Scientist: How does a small protein grip a site that combines an exposed strand edge, hydrophobic side chains and scattered charges? The target is a FeoA family protein from Campylobacter, possibly a single domain of it, and the design is an 87-residue minibinder.

Target sequence: MSINTLEDGQSAKIIGFSADEQLFSRFFSFGISSGKVIKKLSDTLCHDTVAIELGRSCVILRESEANSIIIEPL

Starting binder sequence: NNLKLGKKEVMIVKLTGETQTFTLKDKDGNPVTITFTPKSDDEFVVTAKDEGEPDKTAPHKIKAKIGKELELTLDQETGIVQITQLN

This is the structural model for those sequences.
């Protein structure tokens, strides 16, 4: 299942990626990697972007990018 | 295959409790504007508007206190925005 299946405020552990090598590189550079725990942040109106909390950072991704992050809900 | 880190534009800003807008540039020079709208003394709504994709952006709530320094990072190739609290 991917980040897009989480409810707002739900936490999950990253267990893998379906992203191509370039996108995976970018995720890695932001600290998005297997084993990390993330939390889906609330949005209010539309589905074009997804925000996740990772440590002291918030990362704003396009929905298509977020869809390539494979998670296990906590 | 080589790990590509790409180019990032970085800006350090301080939350003041007023609506603040900051501008970063993507790889083509198009502005990406990030707006912080305070909702309480520890909660902001953040939006990122990419002028190269003028459709719309979703607002997202973040927990941050007035006076926090934030590092705003734009990955110029992908448009990924990261907001990091520096304390």
């Amino acid at each position: 299942m991917s980040i897009n299946t989480l409810e707002d405020g739900q936490s999950a552990k990253i267990i893998g990626f379906s992203a191509d090598e370039q996108l995976f590189s970018r995720f890695f550079s932001f600290g998005i990697s297997s084993g990390k725990v993330i939390k889906k942040l609330s949005d209010t109106l539309c589905h074009d972007t997804v925000a996740i909390e990772l440590g002291r950072s918030c990362v704003i991704l396009r929905e298509s990018e977020a869809n390539s992050i494979i998670i296990e809900p906590l | 295959n080589n790990l590509k880190l790409g180019k990032k534009e970085v800006m350090i800003v301080k939350l003041t409790g007023e609506t603040q807008t900051f501008t970063l540039k993507d790889k083509d020079g198009n502005p990406v504007t990030i707006t912080f709208t305070p909702k309480s003394d520890d909660e902001f709504v953040v939006t990122a508007k990419d002028e190269g994709e003028p459709d719309k952006t979703a607002p997202h709530k973040i927990k941050a206190k007035i006076g926090k320094e934030l590092e705003l990072t734009l990955d110029q190739e992908t448009g990924i925005v990261q907001i990091t609290q520096l304390n």

Colleague: It has to satisfy both backbone and side chains. Binder strand 8 pairs with the target's backbone at Arg56, Cys58 and Ile60, while binder strand 6 lies along the target loop around Ser42. Other binder side chains meet target Arg26 and Phe30 on a helix. All structures and binding changes here are computed predictions, unconfirmed by experiment.

Scientist: Take each candidate against the best design so far. What does Pro59Ser/Lys61Thr do in binder strand 6?

Colleague: The pair is predicted to be beneficial and is carried forward. Binder Pro59 only grazes the target loop, whereas Ser59 hydrogen-bonds through its backbone to target Thr44 and rests against Leu45. Thr61 gives up the lysine's backbone bond to target Ser42, but binder His60 gains a bond there. Replacing proline frees a backbone NH, a plausible advantage, although neither swap is tested alone.

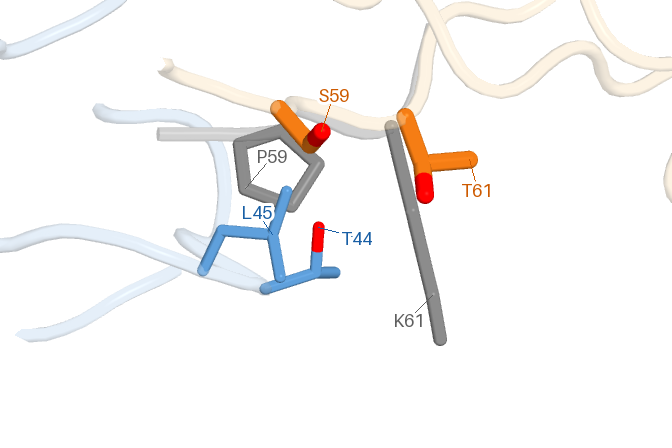
Pro59Ser/Lys61Thr beside target Thr44 and Leu45, with old side chains gray, new ones orange and target residues blue. The close-ups each come from a single predicted structure, whose polar contacts are dashed; some don't hold up in repeat predictions, and the text doesn't count them.

Scientist: What about Ile83Arg, in binder strand 8?

Colleague: It is predicted to destabilize the complex severely. Arginine keeps the backbone bond to target Cys58 and adds side-chain contact, but binder Lys8 and His60 lose their bonds to the target backbone, and binder Ala58 leaves target Thr49. A long, charged side chain may fit here only by disturbing the wider interface.

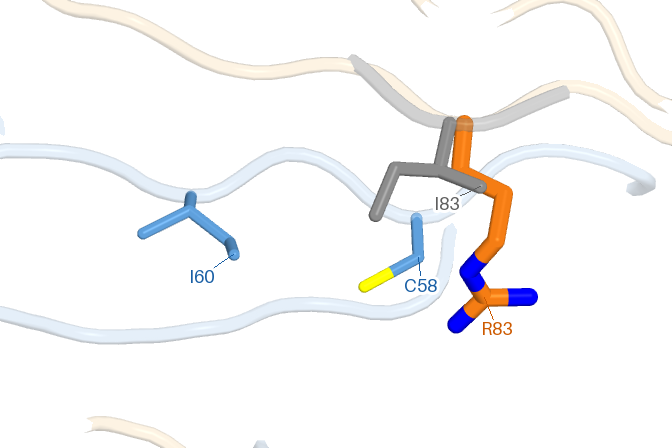
Ile83Arg with target Cys58 and Ile60.

Scientist: And Ile83Lys?

Colleague: The calculation strongly disfavors it too. No reliable bound structure emerges, so the fate of the bond to target Cys58 is unknown. Together, the two swaps suggest that this position tolerates long cations poorly.

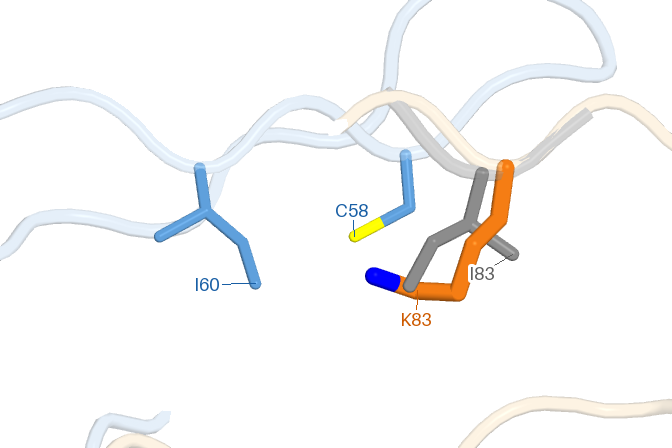
Ile83Lys near target Cys58 and Ile60.

Scientist: How does His60Arg/Ile83Val fare, spanning both strands?

Colleague: It is predicted to be highly deleterious. Binder His60 normally nestles among target Asp43, Val50, Ala51 and Ile60, hydrogen-bonding to Ser42 and Thr49. Arginine might be hard to accommodate there, but this candidate cannot be placed with confidence, and the valine may share the blame.

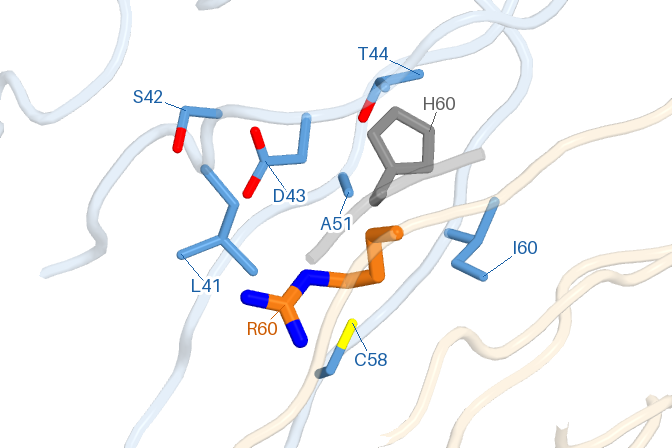
His60Arg amid target residues including Ser42, Asp43, Ala51 and Ile60.

Scientist: What happens with Ile80Gly, in strand 8?

Colleague: It is predicted to destabilize the complex. Binder Ile80 sits against target Phe27, Phe30, Leu61 and Glu65, while glycine merely skims Phe30 and Ile60. Removing the side chain probably leaves a largely hydrophobic patch unfilled, and may also loosen the strand.

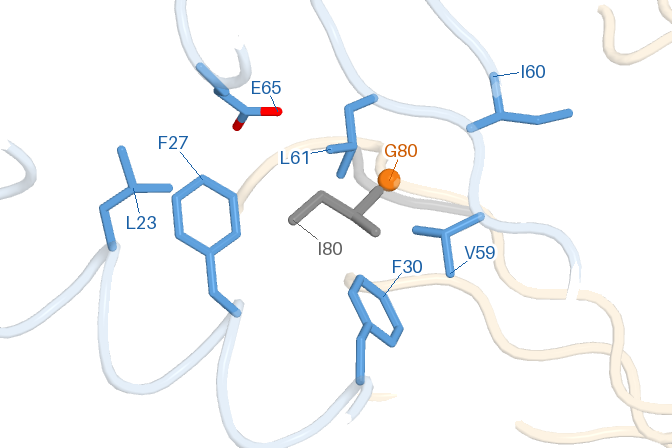
Ile80Gly facing target residues including Phe27, Phe30, Leu61 and Glu65.

Scientist: And Lys8Leu/Ile62Phe, in strands 2 and 6?

Colleague: The prediction is neutral, so neither is kept. Binder Lys8 hydrogen-bonds to target Ser29 and lies against Phe30; leucine loses the bonds and hardly reaches the ring. Binder Phe62 contacts target Cys58 as isoleucine does. Either the lysine's bonds matter little or the swaps offset each other.

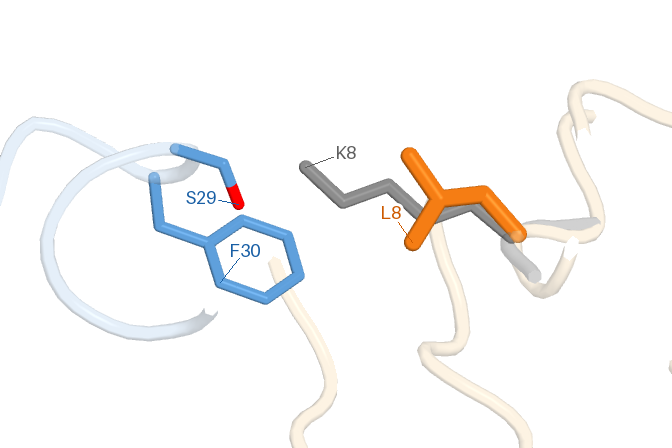
Lys8Leu beside target Ser29 and Phe30.

Scientist: What of Thr61Asn/Leu86Trp?

Colleague: The calculation disfavors it. Binder Asn61 makes hydrogen bonds with target Ser42 that threonine lacks, but binder His60 loses its own bond there, and binder Ile80 parts from target Phe27. In the binder's tail, Leu86 brushes target Arg56, while tryptophan finds no lasting partner. A local gain in hydrogen bonds need not help the whole interface.

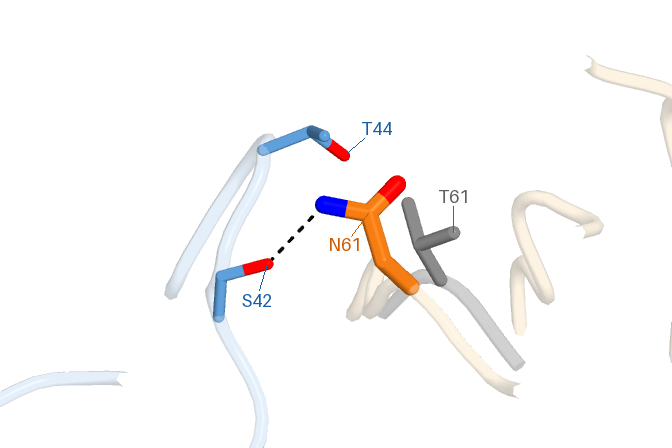
Thr61Asn with target Ser42 and Thr44.

Scientist: What does Leu5Gly do in strand 1?

Colleague: It is predicted to be neutral and is left behind. Neither residue holds a steady contact with the target, which fits the lack of change.

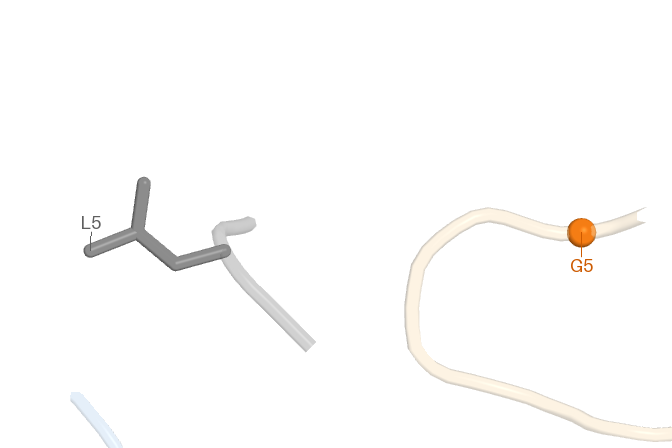
Leu5Gly, with the old binder overlaid on the new pose and no target residue near enough to draw.

Scientist: How about Leu3Tyr/Val81Ile, in strands 1 and 8?

Colleague: This candidate is predicted to stabilize the complex and becomes the best design so far. Binder Tyr3 reaches target Ser25, where leucine has no stable contact. Binder Ile81 preserves valine's backbone pairing and packing with target Ile60, offering a little more nonpolar surface. Either swap could supply the gain, which comes despite binder Asp75 losing its packing against target Arg26.

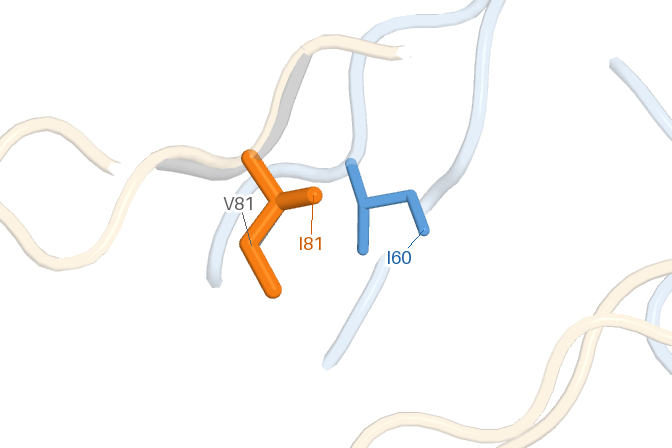
Val81Ile against target Ile60.

Scientist: And Ile80Met/Ile83Ser?

Colleague: The predicted effect is deleterious. Binder Met80 still covers target Phe27, Phe30 and Leu61, trading Glu65 for Arg26, and binder Ser83 retains the backbone bond to target Cys58. Elsewhere, binder Thr57 meets target Leu45, and binder His60 exchanges target Thr49 and Val50 for Leu41. Losing two strand-favoring isoleucines may alter how the binder sits, but their effects cannot be separated.

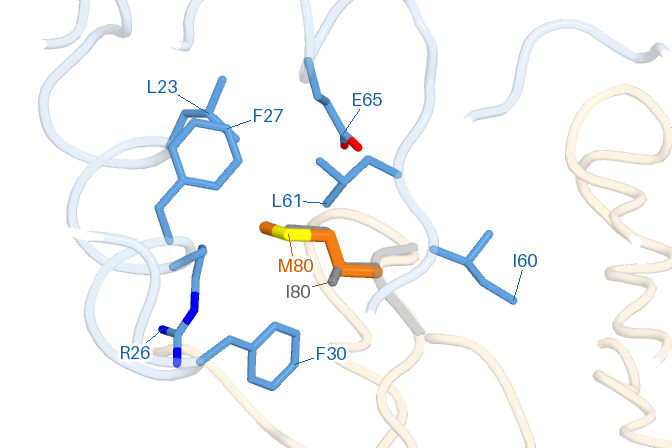
Ile80Met among target residues including Arg26, Phe27, Phe30 and Leu61.

Scientist: What comes of Ala58Asn/Ser59Tyr, in strand 6?

Colleague: The calculation has no clear preference, so the design stays as it is. Binder Asn58 adds a hydrogen bond to target Thr49, which alanine only rests against. Binder Tyr59 leans on target Leu45 but lacks serine's backbone bonds to Thr44. The gain and loss may cancel.

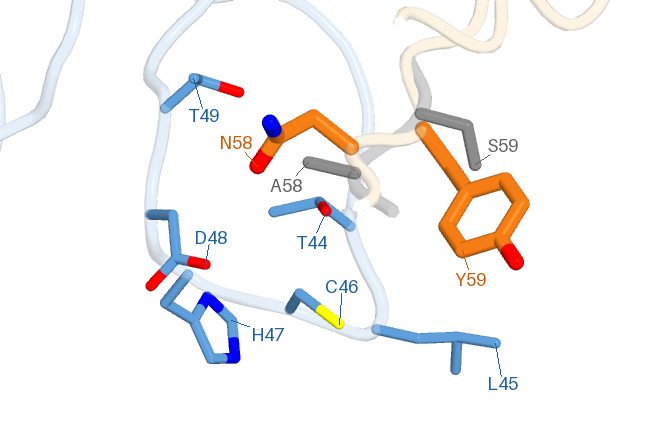
Ala58Asn/Ser59Tyr along the target stretch from Thr44 to Thr49.

Scientist: And Ile80Tyr/Gln82Tyr, both in strand 8?

Colleague: They are predicted to destabilize the complex greatly. Binder Tyr80 keeps isoleucine's partners and even hydrogen-bonds to target Glu65, while binder Ser59 gains a backbone bond with target Leu45. However, binder Tyr82 retains target Phe30 and Val59 without Ser57, binder Thr73 loses target Phe30, and binder Lys8 loses a bond to target Ser29. Two large rings may crowd this surface and displace their neighbors.

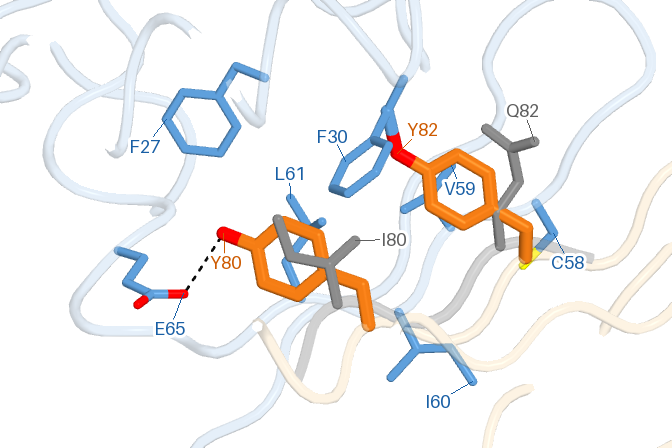
Ile80Tyr/Gln82Tyr with target residues including Phe27, Phe30, Val59 and Glu65.

Scientist: What about Gly79Tyr/Gln82Val, on the same strand?

Colleague: It is heavily disfavored by the calculation. Binder Gly79 ordinarily lies lightly by target Ile60 and Arg62, and binder Gln82 contacts target Phe30, Ser57 and Val59. The candidate has no trustworthy bound arrangement, so contacts cannot explain the result or single out a swap.

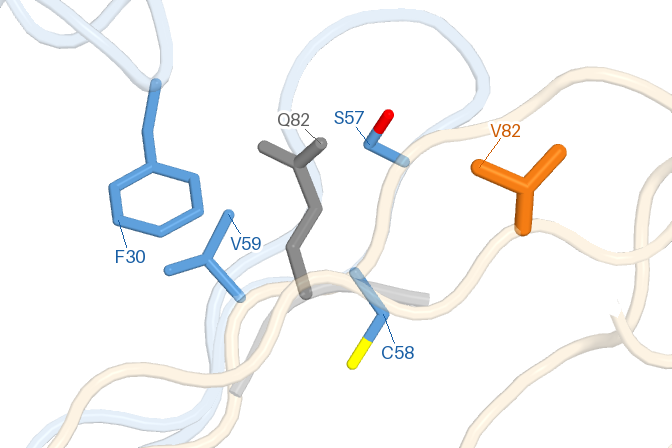
Gln82Val overlaid on the earlier design's pose, near target Phe30, Ser57, Cys58 and Val59.

Scientist: How does Lys4Ile/Ser59Lys compare?

Colleague: It comes out neutral in the prediction and is not adopted. Binder position 4, in strand 1, goes from a glancing contact with target Arg26 to no steady contact. Binder Lys59 maintains backbone pairing with target Thr44, which suggests that serine's side chain is not essential there.

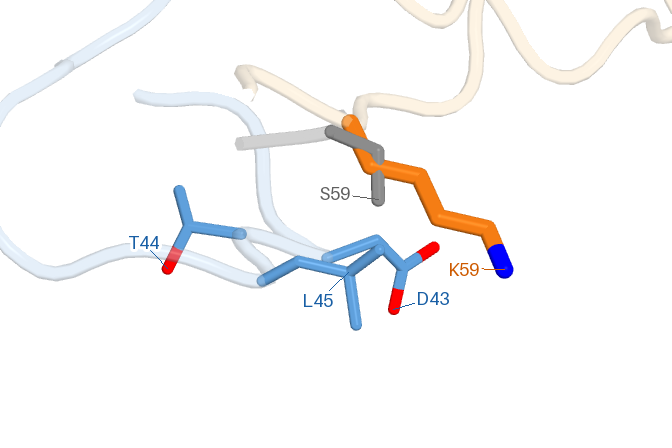
Ser59Lys beside target Asp43, Thr44 and Leu45.

Scientist: And Asp75Glu/Ile83Val, in strands 7 and 8?

Colleague: That pair is predicted to be deleterious. Binder Glu75 keeps the salt bridge to target Arg26 and the contact with Phe30, adding packing against Arg26. Binder Val83 still pairs with target Cys58. These contacts leave the decline unexplained, although every candidate so far that replaces binder Ile83 ranks lower.

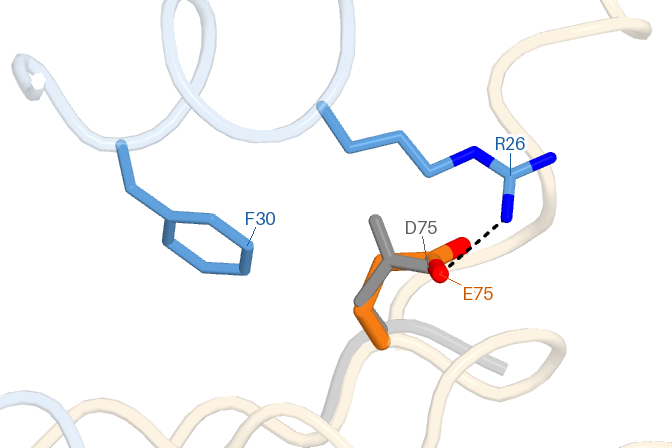
Asp75Glu with target Arg26 and Phe30.

Scientist: What does Ile80Gly do now that the binder carries Tyr3 and Ile81?

Colleague: Here the predicted destabilization is large. Packing against target Phe27, Phe30, Leu61 and Glu65 again gives way to faint contacts, and this time binder Thr73 also loses target Phe30. A penalty in both backgrounds supports an anchoring role for the isoleucine.

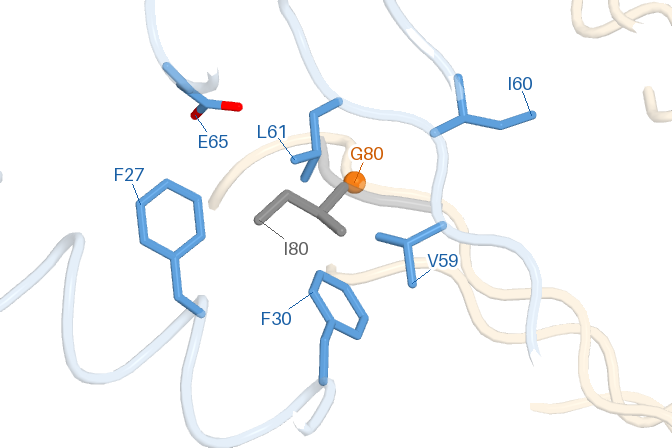
Ile80Gly opposite target residues including Phe27, Phe30, Ile60 and Leu61.

Scientist: What about His60Phe, in strand 6?

Colleague: The calculation favors it, and it is kept. Histidine contacts target Asp43, Val50, Ala51 and Ile60 and hydrogen-bonds to Thr49. Phenylalanine gives up that bond and settles against target Leu41, Ala51, Cys58 and Ile60, nonpolar partners that probably suit a hydrophobic ring. Nearby, binder Lys56 meets target Arg62, the backbone of binder Thr57 bonds to target Thr49, and binder Ala58 reaches target Ile60, although binder Ile62 leaves target Cys58.

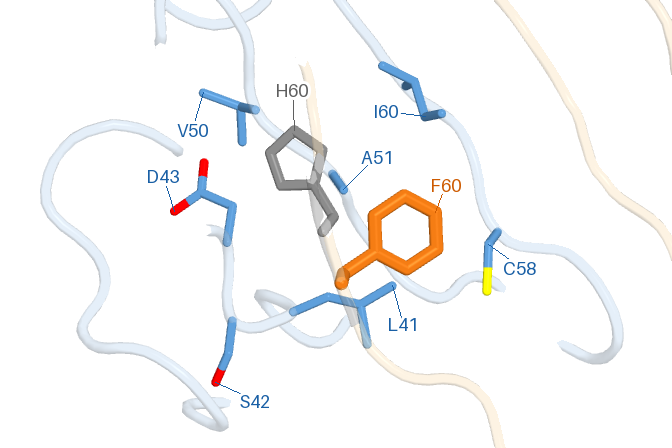
His60Phe surrounded by target residues including Leu41, Ala51, Cys58 and Ile60.

Scientist: Which design ranks highest overall?

Colleague: The one carrying Leu3Tyr/Pro59Ser/His60Phe/Lys61Thr/Val81Ile. It is strongly favored over the start, and its interface is predicted with confidence.

Its sequence is: NNYKLGKKEVMIVKLTGETQTFTLKDKDGNPVTITFTPKSDDEFVVTAKDEGEPDKTASFTIKAKIGKELELTLDQETGIIQITQLN

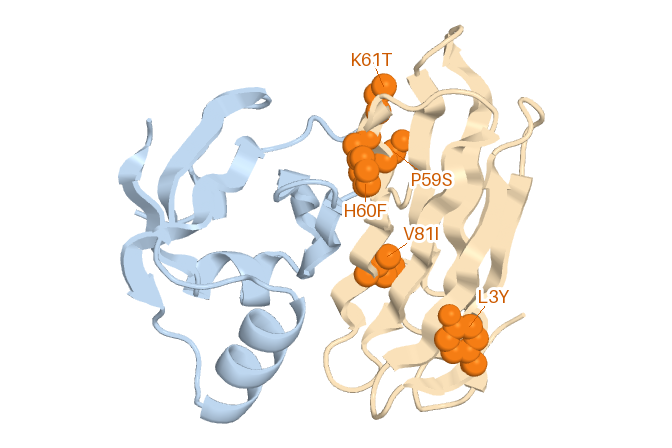
The whole final complex, with the target pale blue, the binder pale orange and side chains that differ from the start as orange spheres.

Scientist: So what does this target want from a binder?

Colleague: The predictions favor a paired strand supported by hydrophobic packing. Binder positions 81, 83 and 85 bond to the backbone of target Ile60, Cys58 and Arg56. Single swaps support isoleucine at binder position 80, against target Phe27, Phe30 and Leu61; isoleucine at 83; and phenylalanine at 60, against target Leu41, Ala51, Cys58 and Ile60.

Binder Tyr3, Ile81, Thr61 and a residue at 59 whose backbone can pair with target Thr44 are favored only as parts of combined swaps. Around that core, binder Asp75 and Glu77 form salt bridges with target Arg26, as binder Glu53 does with target Arg62, though their individual worth is untested.

The predictions argue against glycine at binder position 80, long positive side chains at 83, and tyrosines at 80 and 82 together. They also give reason to keep binder Gly79 and Gln82, since replacing them jointly is strongly disfavored.